The target is 8-oxo-dGTP diphosphatase from the Microgenomates group, possibly a single domain of the protein. The binder is a nanobody, and residues are numbered sequentially along each chain, without an antibody numbering scheme.

Target sequence: MTSKMRKVPKIVTLFILNSENKLLIVKRSKNKWILADKWGYPGGVMEKGETTETAVHREVVPKVGFDVTIANIGKKQRMILSNKEVDVIPVLCRSDSSEVKLNYKNSKYKWIDPKELLTYNLGVKKDFVIKMTKSVGLIIQ

Starting nanobody: QVQLVESGGGLVQPGRSLRLSCAASGYDGTINNSAWYRQAPGKQRELVASININGNTNYADSVKGRFTISRDNGKNTVYLQMNSLKPEDTAVYYCNVFLGLYWGQGTQVTVSS

Structure prediction before any mutation:
């Protein structure tokens, strides 16, 4: 990395609720270097010049097999992920489908009651999870 | 935590106007989908107007041209301007946000001679 590439990457993180208001969580495959075998959320790195809305739709279909409607875009949150600063944009989404088709990056999924979220091994500090969910208006406690 | 506070309802004569407000709090988001629904006695709750994150609006046929939904993104407040009110507009009006995840308590609108 050169000094000219010091921009902090932006990541969209999708909190997807189905018609029963259950939250989608996905488990990262064991062969990933970052958060391997941990529960988390669909999402990915935004491309240069891309809007949050465009990034959400581009990322979600390949990852889970359905598209979503954006209900709320939360405030950007700076964090350290695997010793690197990243900006995380949490996004609350709704889906009419509960039929998940994972790609190779995730091994399992569950639709959970959001109030059970903090009981899962998420691989990140609980206070950061609380910040993200409060930012988008998702009640987890 | 997320709270919706509705205001602006009341009793008015036919042909008059009311403006409903729905102030949302308890989250940090800058954009949301919002809607107004209404429920008259003995009837199912029906969509009146909606506004998506891009600002695109949709209206029930019965209110097109008379009602206008709008929002103030900086105040997390959604409005319903109701002009040329008719007795058939009498109902409890509810706001919701986040595509129906949270609902207000409702505000009564009564249009009567």
């Amino acid at each position: 990395m050169t000094s000219k590439m010091r921009k902090v990457p932006k990541i969209v993180t999708l909190f997807i609720l189905n018609s029963e208001n259950k939250l989608l969580i996905v488990k990262r495959s064991k062969n990933k270097w970052i958060l391997a075998d941990k529960w988390g959320y669909p999402g990915g790195v935004m491309e240069k010049g891309e809007t949050t809305e465009t990034a959400v739709h581009r990322e979600v279909v390949p990852k889970v097999g359905f598209d979503v409607t954006i209900a709320n875009i939360g405030k950007k949150q700076r964090m350290i992920l695997s010793n690197k600063e990243v900006d995380v944009i949490p996004v609350l989404c709704r889906s009419d489908s509960s039929e998940v088709k994972l790609n190779y990056k995730n091994s399992k999924y569950k639709w959970i009651d959001p109030k059970e979220l903090l009981t899962y091994n998420l691989g990140v500090k609980k206070d950061f999870v609380i910040k993200m969910t409060k930012s988008v208006g998702l009640i987890i406690q | 935590q997320v709270q919706l506070v509705e205001s602006g309802g009341g009793l008015v004569q036919p042909g008059r106007s009311l403006r409903l407000s729905c102030a949302a709090s308890g989250y940090d988001g800058t954009i949301n989908n919002s809607a107004w629904y209404r429920q008259a006695p003995g009837k199912q709750r029906e969509l009146v107007a909606s506004i998506n994150i891009n600002g695109n609006t949709n209206y029930a046929d019965s209110v097109k041209g008379r009602f206008t939904i709008s929002r103030d993104n900086g105040k997390n407040t959604v409005y319903l301007q109701m002009n040329s009110l008719k007795p058939e507009d009498t109902a409890v009006y509810y706001c919701n946000v986040f595509l129906g995840l949270y609902w207000g308590q409702g505000t009564q609108v009564t249009v009567s001679s």

The site on the target combines strand residues (Leu17, Asn21, Thr69 to Ile73, Leu92 and Arg94), helical residues Lys134 to Val136, and the loop from Gly137 to Ile139. The starting nanobody meets it mainly through the binding loops CDR1 and CDR3, while CDR2 reaches the target's Glu53 and Ile70. All structures and binding effects described here are computed, not measured.

Each step applies substitutions to the current lead, initially the starting nanobody, and is compared with it.

## Step 1: N33F

N33F, in CDR1, is predicted to weaken binding greatly. The binder's Asn33 hydrogen-bonds to the backbone of the target's Ile70 and Ala71. With phenylalanine, no reliable pose emerges, perhaps because the ring is too bulky beside this strand.

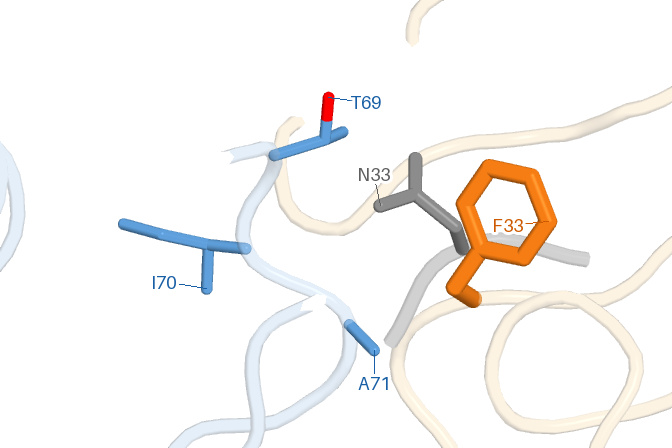
N33F near target residues Thr69, Ile70 and Ala71, with the old side chain gray, the new one orange and the target blue. In every panel, a dashed line is a polar contact in that particular model; the description keeps to bonds found in a majority of the models.

## Step 2: I31Q

With I31Q in CDR1, binding is predicted to strengthen. Glutamine keeps isoleucine's backbone hydrogen bond to the target's Ile73 and also packs against that residue, which may outweigh the loss of binder Thr30's bond to it. This becomes the current lead.

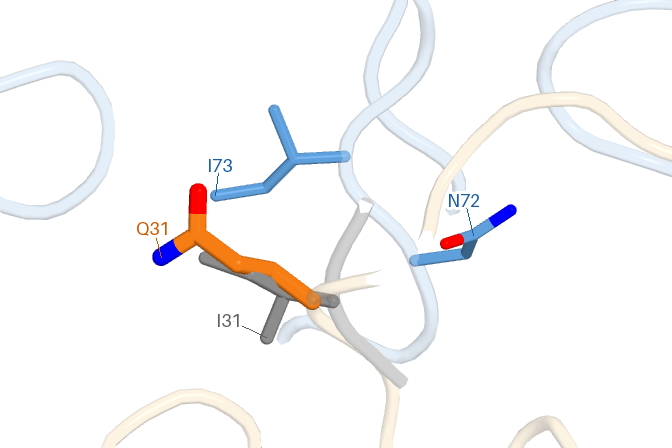
I31Q beside the target's Asn72 and Ile73.

## Step 3: Q31I and N32V

Together, Q31I and N32V are predicted to strengthen binding, giving a new lead. The restored Ile31 only grazes the target. Where Asn32 touched just the target's Asn72, Val32 lies along Ile70 to Ile73 and forms a backbone hydrogen bond with Ala71. Valine suits extended backbones, which may help, though its effect is not isolated.

Elsewhere in the binder, Thr30 regains its bond and Tyr102 adds one to the target's Ile139 backbone, while Asn33 loses its Ala71 bond and Ile53 its packing.

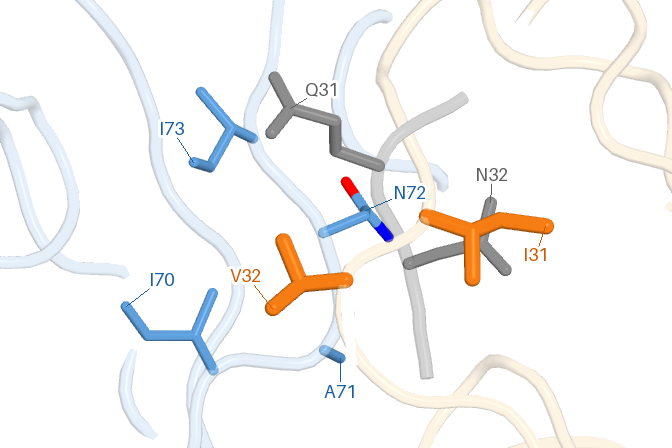
N32V and Q31I along target residues Ile70 to Ile73.

## Step 4: G29L and F98V

Combining G29L in CDR1 with F98V in CDR3 is predicted to weaken binding sharply. In the lead, Gly29 shares a backbone hydrogen bond with the target's Ser135, and Phe98 rests on the target's Leu92. The variant cannot be placed with confidence; leucine might crowd the loop, or valine might fall short of Leu92.

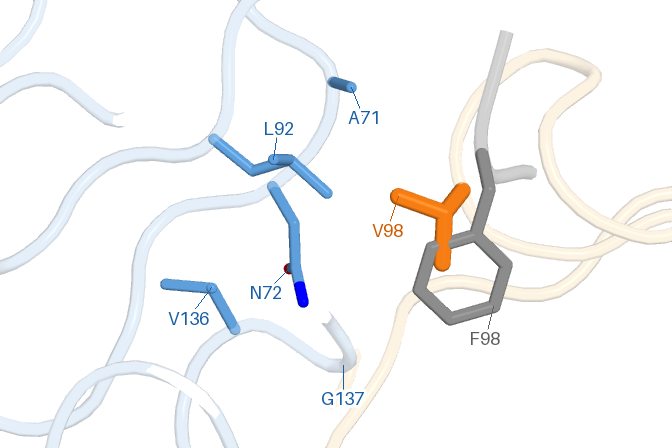
F98V among target residues Ala71, Asn72, Leu92, Val136 and Gly137.

## Step 5: T30I and N33F

The pair T30I and N33F is predicted to weaken binding substantially. Ile30 retains threonine's backbone bond to the target's Ile73, but Phe33 loses asparagine's bond to Ile70 and only brushes the strand. The binder's Phe98 also shifts from the target's Leu92 to Gly137. Step 1 makes Phe33 the likelier cause.

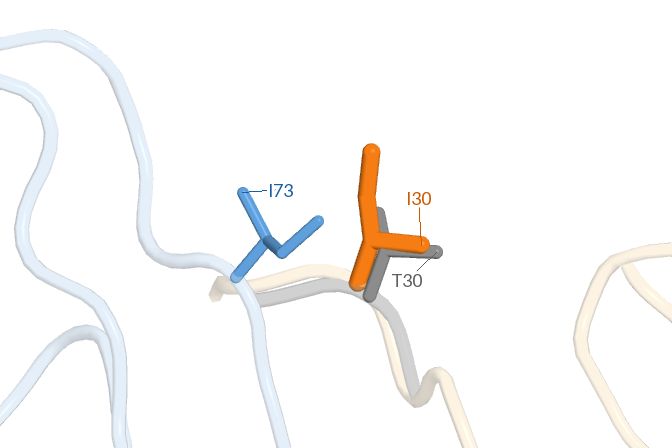
T30I next to the target's Ile73.

## Step 6: G100V

G100V alone is predicted to weaken binding severely. Gly100, in CDR3, has no persistent target contact, yet valine leaves the pose uncertain. Glycine can adopt backbone angles that other residues resist, so it may let this loop turn.

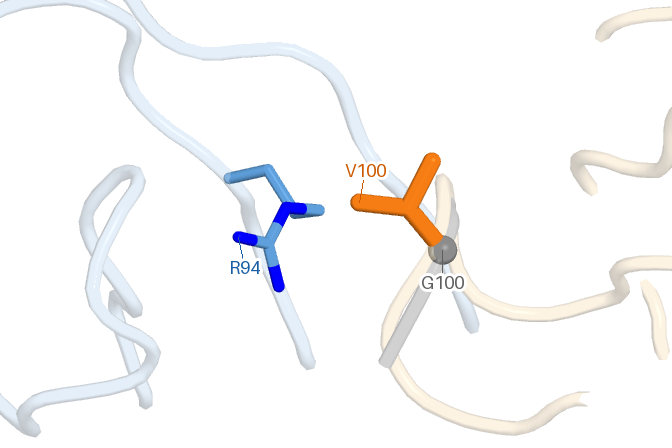
G100V near the target's Arg94.

## Step 7: F98M

Binding is predicted to weaken with F98M. Methionine keeps phenylalanine's contact with the target's Leu92 and adds Asn72 and Gly137. The binder's Asn33 and Ile53 also gain contacts, but its Asp28 and Thr30 lose backbone bonds to the target's Ser135 and Ile73, and Val32 leaves Ile70. A rigid ring may hold the interface in place better than a flexible chain.

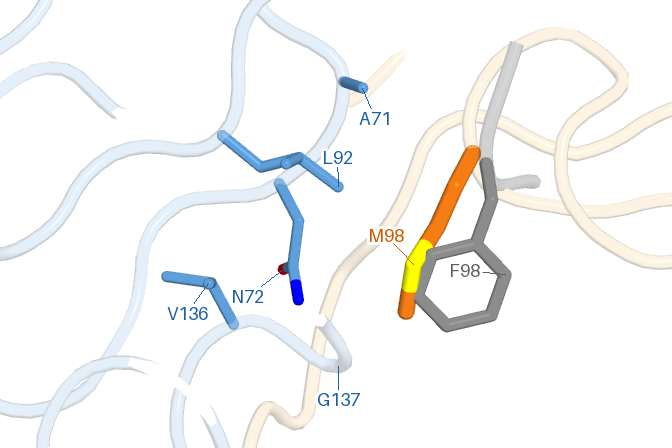
F98M with target residues Asn72, Leu92 and Gly137 nearby.

## Step 8: T30I and L101I

Pairing T30I with L101I is predicted to weaken binding considerably, and no dependable pose remains. In the lead, Thr30 bonds to the backbone of the target's Ile73, and CDR3's Leu101 sits against the target's Leu17 and Asn21. Isoleucine branches nearer the backbone than leucine and may fit poorly there, but either substitution could be responsible.

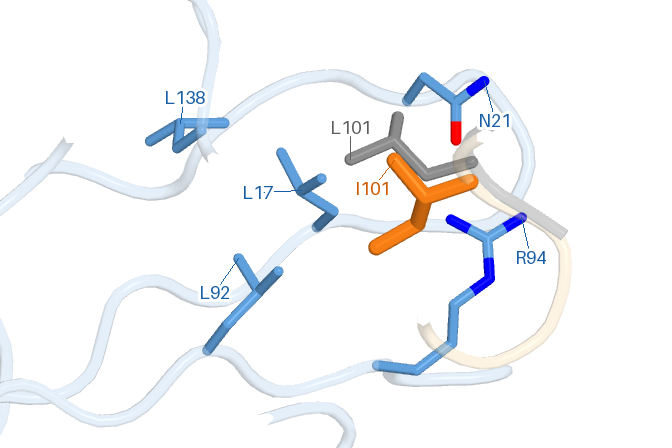
L101I facing target residues Leu17, Asn21, Leu92, Arg94 and Leu138.

## Step 9: V32Q and N33T

V32Q with N33T is predicted to strengthen binding, and the variant takes over as the current lead. Gln32 packs only against the target's Ile73, giving up valine's wider contacts and its Ala71 bond. Thr33 drops asparagine's bond to Ile70 and makes no lasting contact, and the binder's Tyr102 stops packing against the target's Gly137. These losses do not explain the gain, and neither substitution can be credited alone.

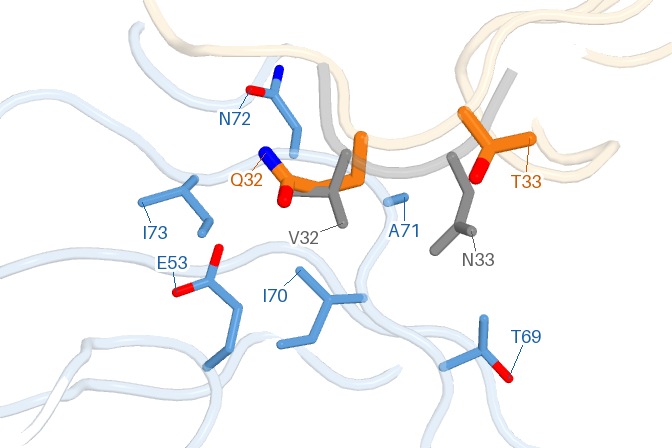
V32Q and N33T beside the target's Glu53 and Thr69 to Ile73.

## Step 10: Q32I

On its own, Q32I is predicted to weaken binding markedly. Glutamine's packing against the target's Ile73 gives way to isoleucine's against Asn72. Touching Ile73 may be what matters, since Val32, also branched and hydrophobic, did so in an earlier lead.

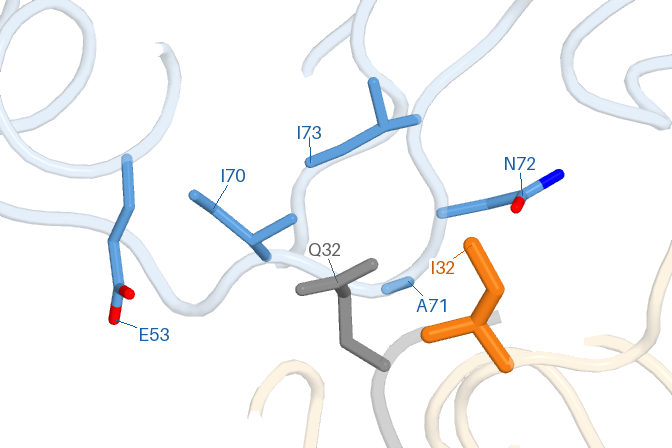
Q32I near target residues Glu53 and Ile70 to Ile73.

## Step 11: Y27E and G100W

Y27E plus G100W is predicted to weaken binding greatly, leaving the pose unresolved. CDR1's Tyr27 covers the target's Val136 and Gly137, a nonpolar patch that probably suits glutamate poorly. Gly100 just skims the target's Arg94, and tryptophan could strain the loop, as valine may have done.

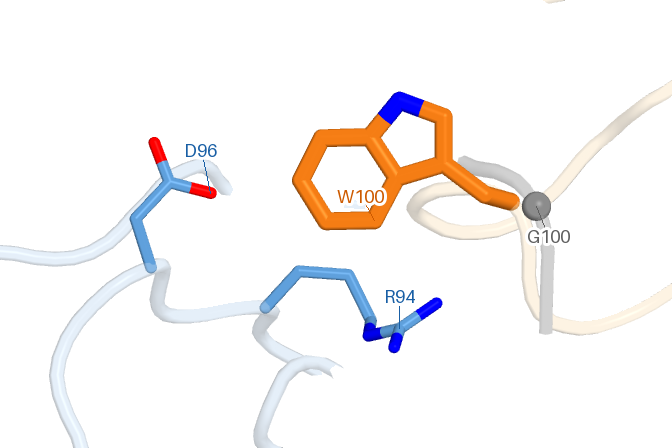
G100W near the target's Arg94 and Asp96, with the variant overlaid on the earlier pose.

## Step 12: D28L and F98L

With D28L and F98L, binding is predicted to weaken sharply, and no clear pose is found. CDR1's Asp28 hardly reaches the target's Lys134, whereas Phe98 lies against the target's Leu92 and Gly137. Losing the ring seems the likelier cause, although the two effects are not separated.

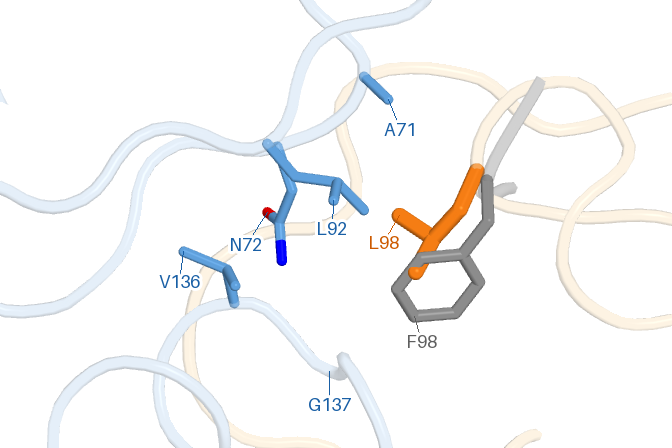
F98L amid target residues Ala71, Asn72, Leu92, Val136 and Gly137.

## Step 13: L99F and L101D

The CDR3 substitutions L99F and L101D are predicted to weaken binding severely. Leu99 nestles against the target's Thr69, Ala71 and Arg94, and its backbone hydrogen-bonds to Arg94. The variant has no trustworthy pose: phenylalanine may overfill that space, and aspartate puts a charge where Leu101 met the target's hydrophobic Leu17.

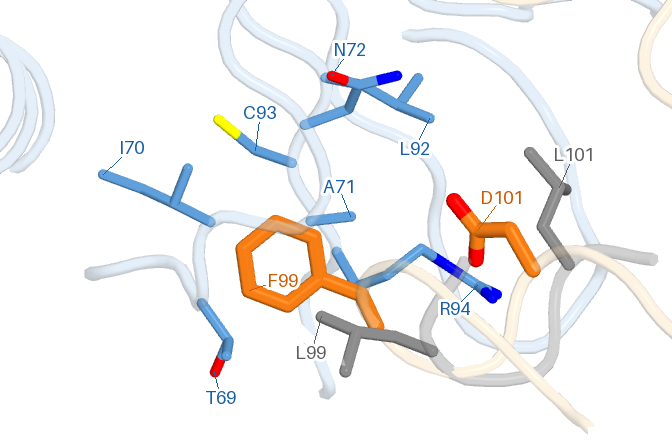
L99F and L101D by target residues Thr69, Ala71, Leu92 and Arg94, with the variant overlaid on the earlier pose.

## Step 14: D28Y and G29S

D28Y and G29S are predicted to leave binding about the same, so the lead stands. Tyr28 packs against the target's Lys134, which aspartate scarcely reached. Gly29 has no steady contact in this lead, but Ser29 hydrogen-bonds to the target's Asn72 and Ser135 backbone, and binder Gln32 gains a backbone bond to Asn72. The cost of stripping water from these polar groups may offset the new contacts.

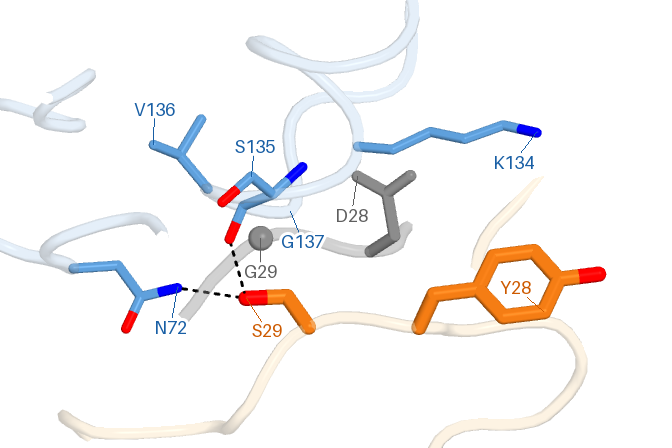
G29S and D28Y near the target's Asn72 and Lys134 to Gly137, with the old binder overlaid on the new pose.

## Step 15: Y27R and I31L

Y27R combined with I31L is predicted to weaken binding substantially, with no convincing pose. Ile31 has no regular target contact, so suspicion falls on trading Tyr27's ring for a charge over the target's Val136 and Gly137. Leu31 could nevertheless alter the loop's shape.

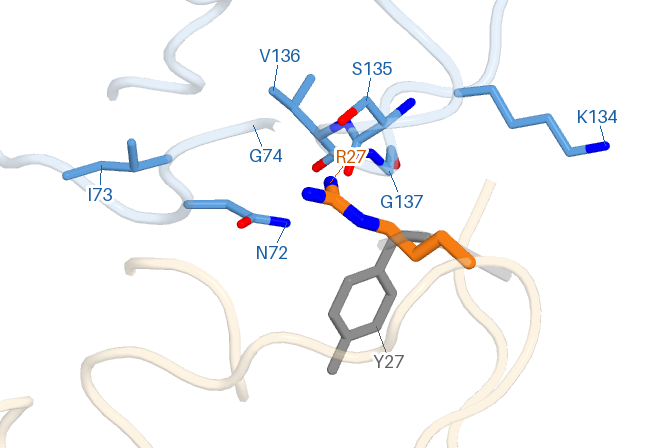
Y27R near target residues Lys134 to Gly137, with the variant overlaid on the earlier pose.

## Step 16: D28N

Binding is predicted to stay essentially unchanged with D28N, and the lead is kept. Aspartate's marginal contact with the target's Lys134 disappears with asparagine, suggesting that the negative charge contributes little.

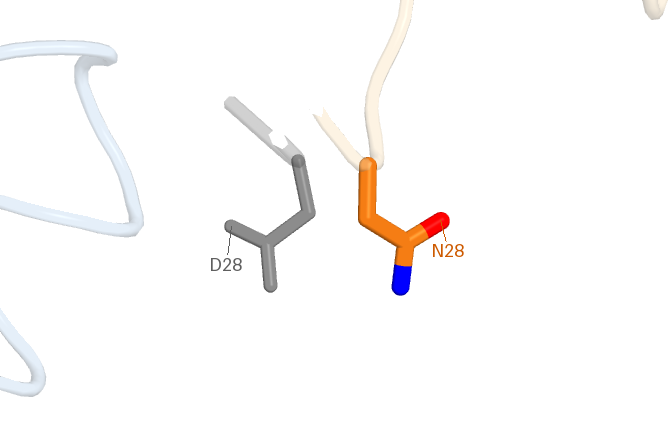
D28N, with the old binder overlaid on the new pose and no target residue close enough to draw.

## Step 17: L101R and Y102E

L101R and Y102E together are predicted to weaken binding considerably. In the lead, Leu101 contacts the target's Leu17 and Asn21, and Tyr102 hydrogen-bonds to the target's Gly137 backbone. The variant's placement is uncertain, possibly because charged groups suit this partly hydrophobic surface poorly.

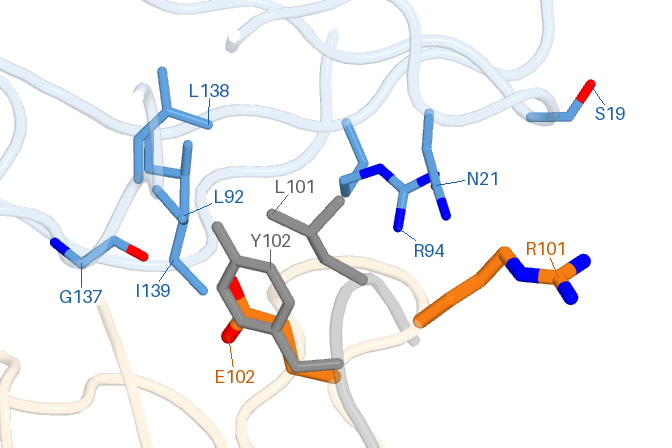
L101R and Y102E near target residues Asn21 and Gly137 to Ile139, with the variant overlaid on the earlier pose.

## Step 18: F98E and G100E

F98E with G100E is predicted to weaken binding greatly, and no reliable pose results. Glutamate replaces the ring lying against the target's Leu92 and Gly137, probably burying a charge. Glu100 might have paired with the target's Arg94, which glycine grazes, but no benefit is apparent.

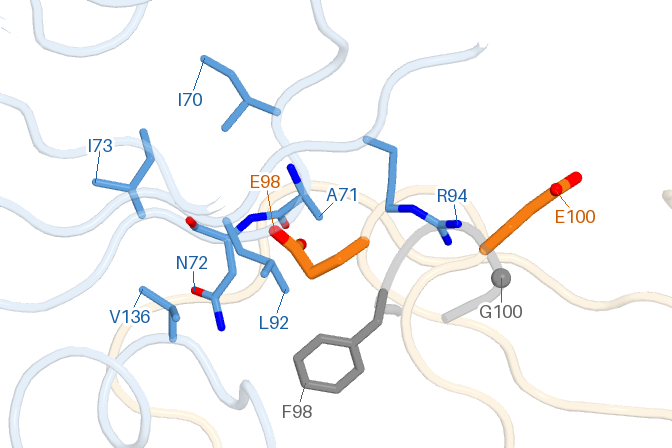
F98E and G100E near target residues Ala71, Leu92 and Arg94, with the variant overlaid on the earlier pose.

## What this target wants

The best design is the lead from step 9, which differs from the start by N32Q and N33T. It is predicted to bind far more strongly, with a confidently modelled interface.

Final nanobody: QVQLVESGGGLVQPGRSLRLSCAASGYDGTIQTSAWYRQAPGKQRELVASININGNTNYADSVKGRFTISRDNGKNTVYLQMNSLKPEDTAVYYCNVFLGLYWGQGTQVTVSS

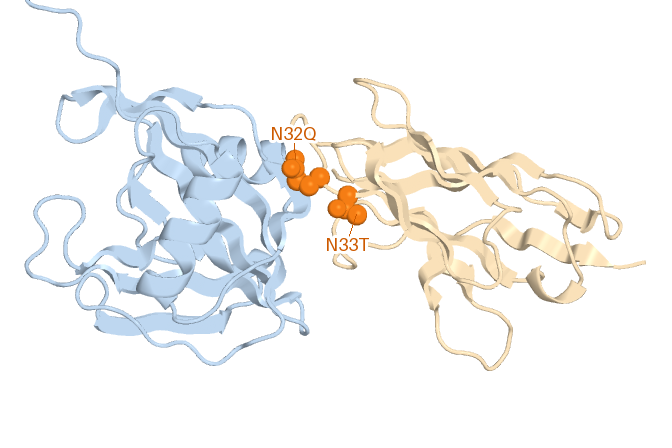
The final complex, with the target pale blue, the binder pale orange and side chains that differ from the start as orange spheres.

The predictions favor a largely hydrophobic CDR3: Phe98 against the target's Leu92 and Gly137, Leu99 against Thr69, Ala71 and Arg94, Leu101 against Leu17 and Asn21, and Tyr102 bonding to the Gly137 backbone. Gly100 seems to serve the loop's shape. Of these positions, only 98 and 100 were changed alone, so the others are less certain.

In CDR1, the predictions favor Tyr27 over the target's Val136 and Gly137, and Gln32 against Ile73, paired with a small Thr33. The binder's framework Val2 adds contact with the target's Ile139. Binder position 28 appears tolerant, and 29 accepts serine alongside Tyr28.

The predictions disfavor phenylalanine at binder position 33, isoleucine at 32, replacing Phe98 or Gly100, and charges at the hydrophobic contacts. Extra contacts alone are no guarantee of stronger predicted binding.